A tyrosine on a strand of the target, a TrkA-N domain protein from Halobacteroidaceae, lay where a loop, a strand and a helix of a 67-residue minibinder converged. All structures and binding outcomes described here were computed, and none was measured.

Target sequence: MKEIIIIGVGRFGLSVAKELFKKGYEILAVDKDETRVQKVANYATYAVQADFTNEDIMERFEIDKFDIGIVGIGKSLYDNLVTTFVLNKFNVSHIVVKAKDKLQGELLKEIGADKVVYPERDIGIKMVEELNNRVLEY

Starting binder: QIPPLVIVIDEDLNIKFRPADAKSPDDWLSVKEVEKIYEALEKSGDTSAAGLFLLGAYEIYLAKQAQ

Predicted starting complex, target first:
């Protein structure tokens, strides 16, 4: 079974945690915010309140044991980039990162992201595809 | 069986644990409760990534208690 760390459990990260938990995955969910950690606590193996941009904290744990790292941090560009860099530095095998725009996504790939997702843009594109296939072609 | 936990780690590696379903934000596990969970985790032989993370957090917690 793939083992997953999710860093940043705002709206996107919480939804990811819930869906993965429903599928039976083991999840470590991390956020700096106490309220977000409390909300995710029942949808993760353990919920962690910590700042994972801090390399000293990351060095003390065997983070490379996680198969997948998911960075759901959206509000702070700095935290988003640094967390991605740290996951790559500590050898997390597959890194998926949320980005707002194409330039951020290009930077993330250069610092170690294996996949970049654009939740708002991607859902907008999929909505139009559904409309085109089912509604607009009438 | 190890219960679902919230683990709080500050910038100085001070660590606290509470149950995921705790009714109060001050409902921290005592040193004795933490020791029991640590012993259960060691006996389980759990090599999962989450289990190893908890073990590491535990060892840091107990080392700080001994200071």
């Amino acid at each position: 079974m793939k083992e997953i760390i999710i860093i940043g459990v705002g709206r996107f990260g919480l939804s990811v945690a819930k869906e993965l938990f429903k599928k039976g995955y083991e999840i470590l969910a991390v956020d700096k915010d106490e309220t977000r950690v409390q909300k995710v606590a029942n949808y993760a193996t353990y919920a962690v309140q910590a700042d994972f941009t801090n390399e000293d904290i990351m060095e003390r744990f065997e983070i490379d044991k996680f198969d997948i790292g998911i960075v759901g941090i959206g509000k702070s560009l700095y935290d988003n980039l640094v967390t991605t860099f740290v996951l790559n530095k500590f050898n997390v095998s597959h890194i998926v990162v949320k980005a707002k725009d194409k330039l951020q996504g290009e930077l993330l790939k250069e610092i170690g992201a294996d996949k970049v997702v654009y939740p708002e843009r991607d859902i907008g594109i999929k909505m139009v595809e559904e409309l085109n296939n089912r509604v607009l072609e009438y | 069986q190890i219960p679902p936990l919230v683990i709080v780690i500050d910038e100085d590696l001070n660590i606290k644990f509470r149950p995921a379903d705790a009714k109060s934000p001050d409902d921290w596990l005592s040193v004795k409760e933490v020791e029991k969970i640590y012993e259960a985790l060691e006996k389980s032989g759990d090599t999962s990534a989450a289990g190893l993370f908890l073990l590491g957090a535990y060892e840091i917690y107990l080392a700080k208690q001994a200071q």

That tyrosine was Tyr46. Beside it, the binder's first strand paired with the backbone of target Ala47 and Gln49, while its second helix ran from target Glu3 across to Phe61. Each step mutated the incumbent, the best binder so far, and was judged against it.

The first step changed phenylalanine 53 to glycine in the second helix, and predicted engagement with the target faded sharply. The ring had rested among target Leu28, Val48, Phe52 and Phe61, whereas glycine only grazed Arg60 and Phe61. Uncovering this hydrophobic patch probably explained the loss, perhaps compounded by glycine's poor fit for helices. Phenylalanine was retained.

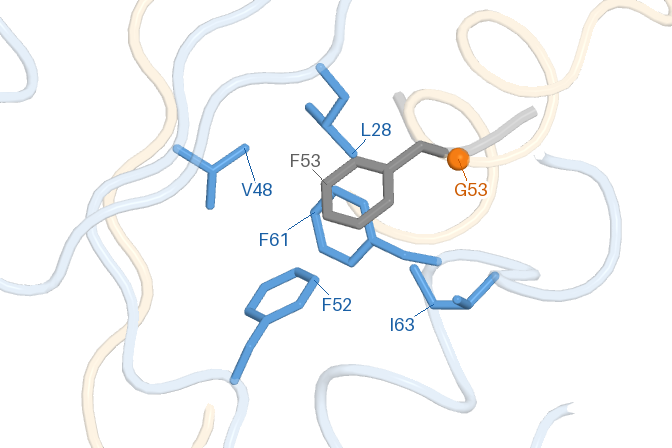
Phenylalanine 53 to glycine, with the old side chain in gray, the new residue in orange, and target Leu28, Val48, Phe52, Phe61 and Ile63 in blue. Here and below, any dashes link polar atoms that lie close in one sampled model; the text counts only contacts that most of the models share.

Mutating alanine 49 to phenylalanine, at the start of the same helix, left the modelled hold on the target much looser. Alanine had nestled against target Glu3, Lys65 and Phe66, with a backbone hydrogen bond to Glu3. The ring preserved that bond and reached target Glu62 and Ile63, but no longer lay against Glu3. The site seemed to accommodate bulk poorly, and alanine stayed.

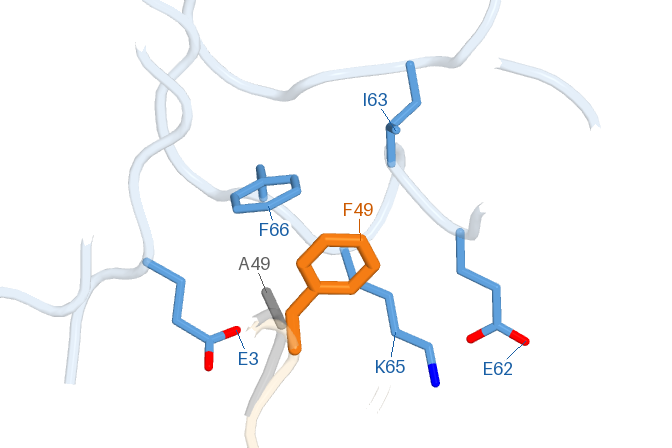
Alanine 49 to phenylalanine, with target Glu3, Glu62, Ile63, Lys65 and Phe66.

With alanine 57 changed to valine, farther along the helix, predicted binding was reduced. Both residues touched target Phe61, but binder Ser48 lost its hydrogen bond to target Glu26, and binder Ala50 parted from target Thr45. Valine branches close to the backbone, which suits helices poorly and may have disturbed this one's seating. The mutation was dropped.

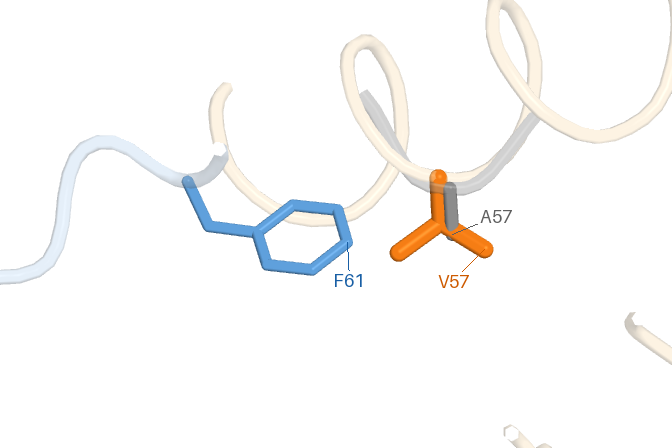
Alanine 57 to valine, beside target Phe61.

The variant taking alanine 50 to asparagine was expected to bind more tightly than the incumbent. In the second helix's first turn, alanine had touched target Thr45 and Tyr46. Asparagine kept those neighbors, reached Phe66, and hydrogen-bonded to target Glu3 through both backbone and side chain. An amide is a natural donor to a carboxylate, and the pairing plausibly outweighed the lost bond between binder Ser48 and target Glu26. This variant became the incumbent.

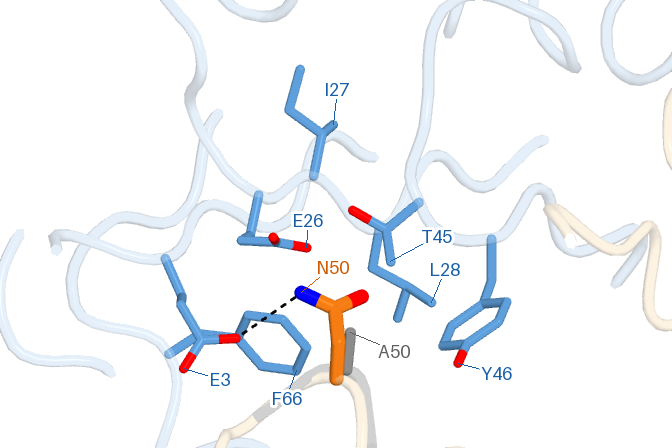
Alanine 50 to asparagine, with target Glu3, Glu26, Thr45, Tyr46 and Phe66 among its neighbors.

The next step combined proline 4 to arginine, isoleucine 9 to leucine and phenylalanine 53 to leucine, and was predicted to bind worse. In the binder's opening loop, Arg4 replaced glancing contacts with a hydrogen bond to target Asn42 and packing against Thr45. Binder Leu9 maintained the strand pairing but traded target Val48 for Ile57, while binder Leu53 held target Leu28 and Phe61 and lost Val48 and Phe52. Thinner coverage of the hydrophobic patch was a plausible cause, though no mutation was isolated. None was kept.

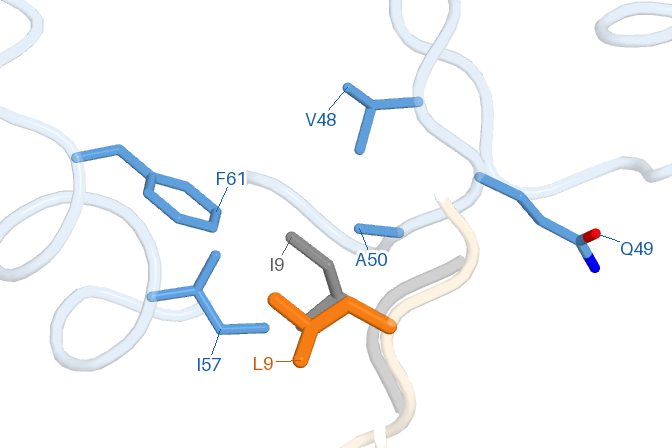
Isoleucine 9 to leucine, with target Val48, Gln49, Ala50, Ile57 and Phe61.

Leucine 5 to arginine, serine 48 to glutamine and asparagine 50 to aspartate were evaluated together, and the computed effect was strongly unfavorable. Binder Arg5 stayed paired with the target strand but gave up leucine's contact with Tyr46. Binder Gln48, in the loop before the second helix, gained a hydrogen bond to target Glu3. Binder Asp50 lost asparagine's hydrogen bonds and set a negative charge near target Glu3 and Glu26. Repulsion probably contributed, and the incumbent stood.

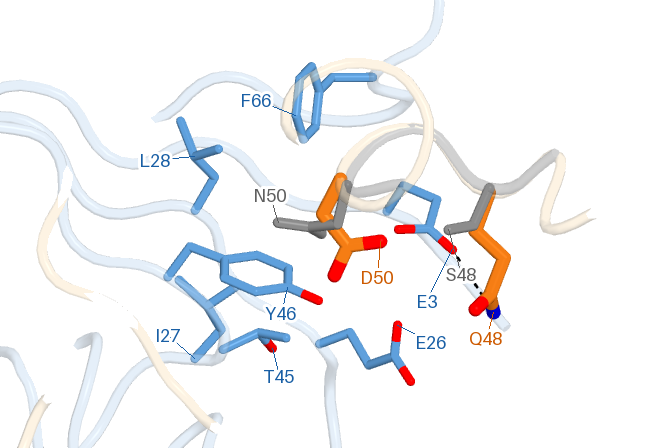
Asparagine 50 to aspartate and serine 48 to glutamine, near target Glu3, Glu26, Thr45, Tyr46 and Phe66.

With leucine 5 to lysine, asparagine 50 to glutamine and isoleucine 60 to aspartate, predicted engagement fell steeply. Binder Lys5 preserved leucine's contacts. The longer amide of binder Gln50 lost the side-chain bond to target Glu3 and shifted from Thr45 and Tyr46 toward Ile27 and Leu28. Later in that helix, Asp60 exchanged packing against target Arg60 and Phe61 for a salt bridge with Arg60. Either a misplaced amide or lost nonpolar contact could have been responsible, and the set was discarded.

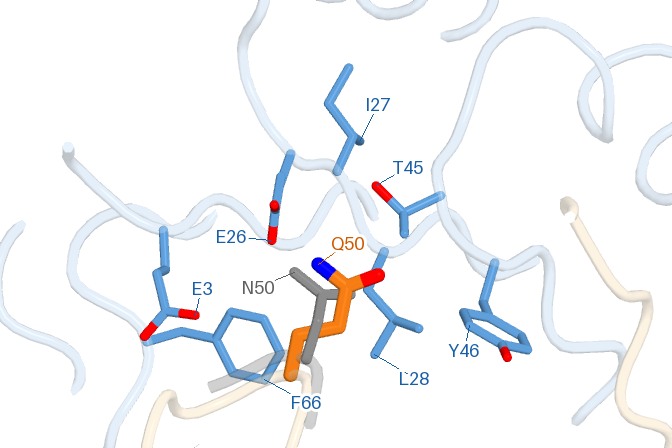
Asparagine 50 to glutamine, near target Glu3, Ile27, Leu28, Thr45, Tyr46 and Phe66.

Changing alanine 49 to histidine left the predicted grip far weaker. Histidine retained alanine's contacts and added a hydrogen bond to the backbone of target Lys65, but binder Leu52 lost touch with that lysine. As with phenylalanine, a larger residue may have kept the helix from settling closely. Alanine remained.

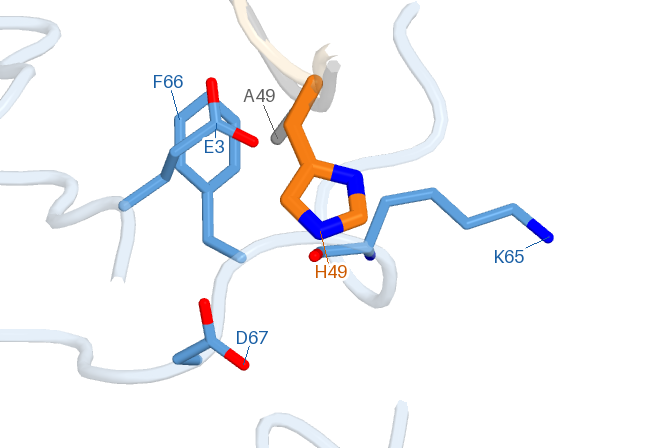
Alanine 49 to histidine, with target Glu3, Lys65, Phe66 and Asp67.

After glutamate 11 to valine, aspartate 21 to serine and alanine 57 to methionine, binding was expected to be maintained. Binder loop positions 11 and 21 at most brushed the target, before or after. Binder Met57 leaned on target Arg60 instead of Phe61. Its flexible, unbranched chain appeared tolerable in this company, suggesting that valine's difficulty had been shape more than size. The incumbent was unchanged.

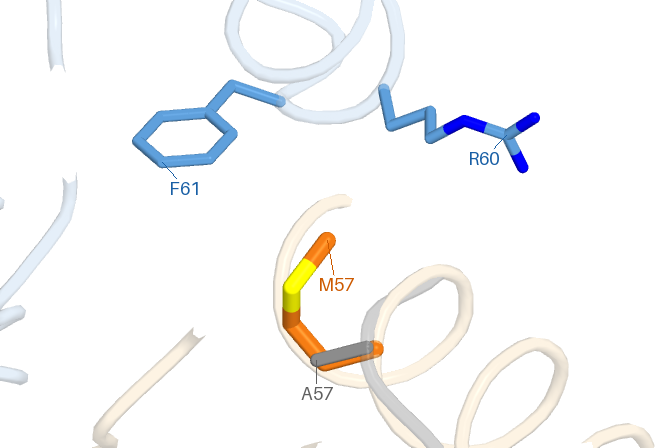
Alanine 57 to methionine, beside target Arg60 and Phe61.

The variant taking glycine 56 to alanine was predicted to bind about as well as the incumbent. Glycine, in the second helix, had scarcely reached target Phe61, and the added methyl group settled against it. Other binder residues already covered that ring, perhaps leaving little to gain. The mutation was not adopted.

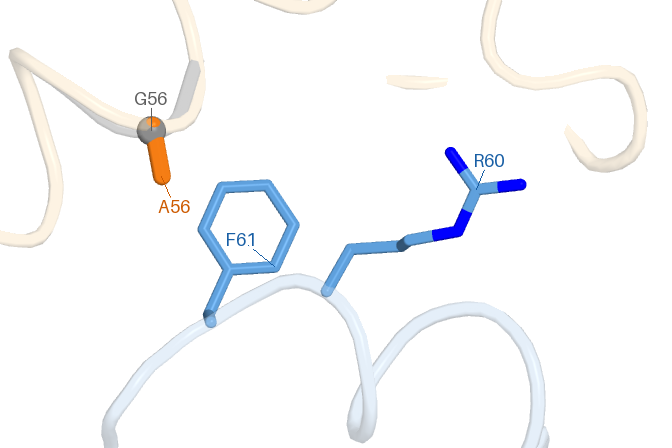
Glycine 56 to alanine, beside target Arg60 and Phe61.

Isoleucine 37 to leucine, in the binder's first helix, bound about equally well in the prediction. Neither side chain made lasting contact with the target, consistent with a conservative exchange outside the interface. Isoleucine stayed.

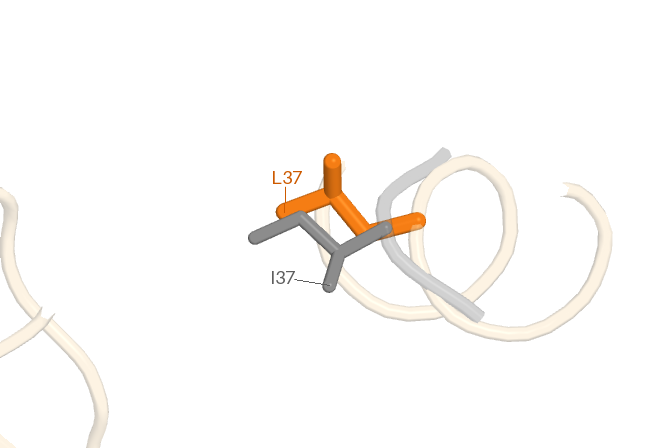
Isoleucine 37 to leucine, with no target residue near enough to be drawn.

Alanine 20 to leucine was assessed next, and the computed verdict was unfavorable. From the loop after the binder's second strand, alanine had touched target Ala41 and made a backbone hydrogen bond to Gln38. Leucine extended to target Asn42 but forfeited that bond, possibly because its bulk displaced the loop. It was not carried forward.

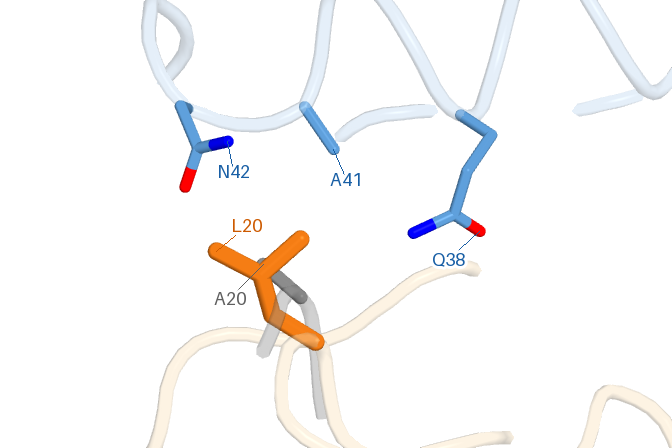
Alanine 20 to leucine, with target Gln38, Ala41 and Asn42.

When arginine 18 to leucine, phenylalanine 53 to tyrosine and isoleucine 60 to leucine came together, modelled engagement dropped greatly. On the binder's second strand, Leu18 could not reproduce arginine's hydrogen bond to target Gln38. Binder Tyr53 swapped target Phe52 for Ile63 and brought a hydroxyl into nonpolar surroundings, while binder Leu60 left target Arg60 and only skimmed Phe61. The first strand also lost its packing against target Tyr46. Any of these changes might have been costly, and all the mutations were set aside.

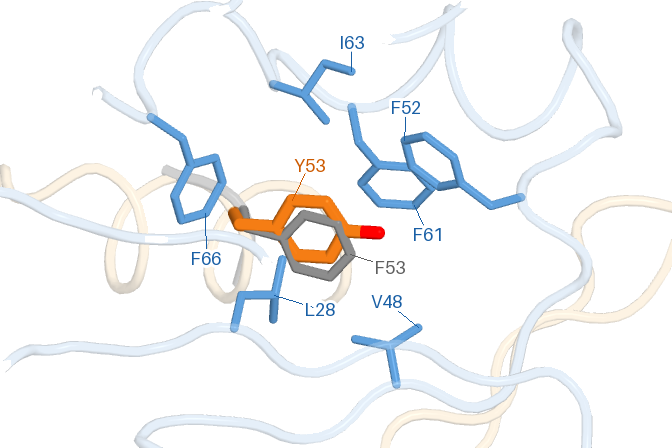
Phenylalanine 53 to tyrosine, with target Leu28, Val48, Phe52, Phe61, Ile63 and Phe66.

Proline 25 to leucine, glutamate 42 to lysine and tyrosine 58 to phenylalanine left the predicted hold tighter. Proline, in a binder loop, had hardly met target Glu34. Leucine lay against both Glu34 and Gln38, helix residues whose methylene groups offer nonpolar surface beneath their polar tips. Binder positions 42 and 58, in the first and second helices, made no sustained target contact in either form. Elsewhere, binder Asn50 gained a hydrogen bond to the backbone of target Leu28, and binder Ile7 left target Tyr46. Leu25 offered the most direct explanation, but its share was never isolated. The combination became the incumbent.

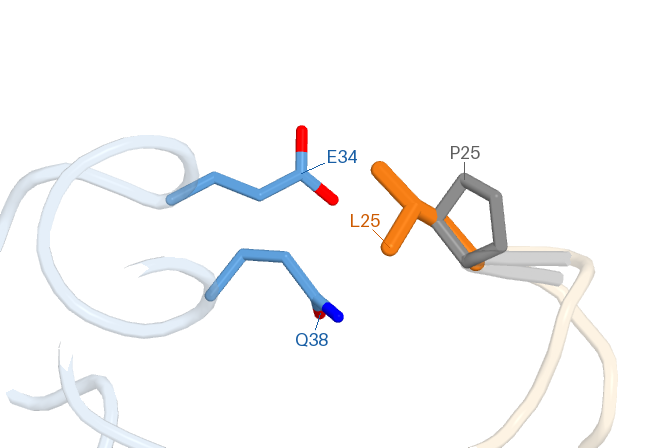
Proline 25 to leucine, beside target Glu34 and Gln38.

With isoleucine 2 to serine, alanine 22 to valine and alanine 49 to lysine applied, expected binding was greatly reduced. In the binder's loops, Ser2 replaced packing against target Tyr46 with a hydrogen bond, and position 22 stayed off the interface. Binder Lys49 added a salt bridge to target Asp67, yet binder Leu52 parted from target Lys65 and binder Asn50 lost its bond to target Leu28. The resemblance to the histidine variant suggested crowding at position 49, although the other mutations may have contributed. The incumbent held.

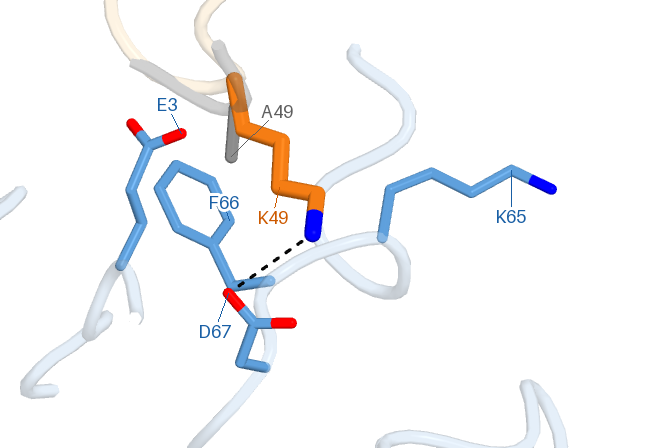
Alanine 49 to lysine, with target Glu3, Lys65, Phe66 and Asp67.

The variant taking lysine 36 to arginine was expected to match the incumbent in binding. This first-helix position kept its charge and had no stable target contact either way. Binder Val6 slipped from target Val37 without evident cost, and the mutation was not kept.

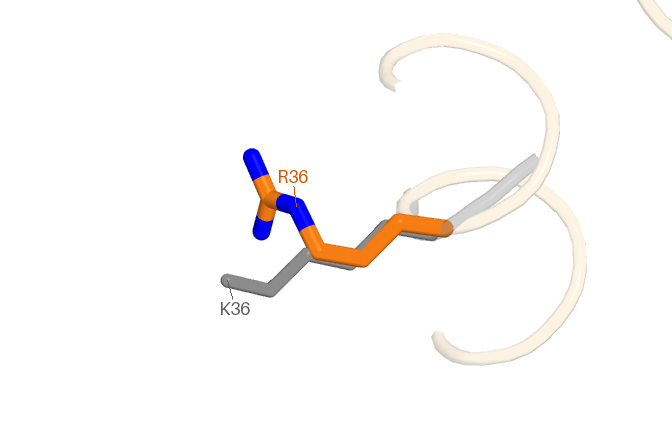
Lysine 36 to arginine, with no target residue close enough to appear.

The best design overall therefore carried alanine 50 to asparagine, proline 25 to leucine, glutamate 42 to lysine and tyrosine 58 to phenylalanine. It was predicted to bind better than the starting binder, and its interface was modelled with confidence.

Final binder: QIPPLVIVIDEDLNIKFRPADAKSLDDWLSVKEVEKIYEALKKSGDTSANGLFLLGAFEIYLAKQAQ

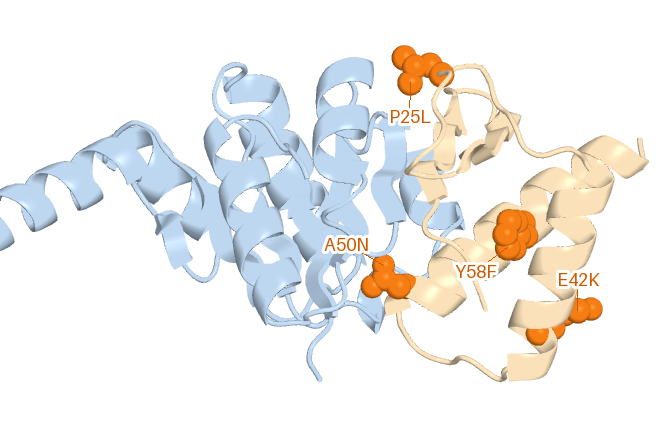
The whole final complex, with the target in pale blue, the binder in pale orange, and side chains that differ from the start as orange spheres.

Taken together, the predictions favored a binder whose strand, through Leu5, Ile7 and Ile9, paired with target Ala47 and Gln49, and whose helix covered the adjoining hydrophobic patch. Binder position 53 was best served by phenylalanine, set among target Leu28, Val48, Phe52 and Phe61, with binder Ala57 and Ile60 adding nonpolar contact. At the start of the helix, the preference was for a small alanine at 49 and an asparagine at 50 able to donate hydrogen bonds to target Glu3. Facing the target helix around Gln38, the favored design kept Arg18 and a small Ala20, and gained Leu25 as part of a combination.

The predictions disfavored bulk at binder positions 49 and 20, valine at 57 and removal of the ring at 53. On the weaker evidence of combined mutations, they also disfavored leucine or tyrosine at 53, an acid or a longer amide at 50, and replacement of Ile60. New hydrogen bonds and salt bridges did not rescue predicted binding in variants that also disturbed the fit at these positions.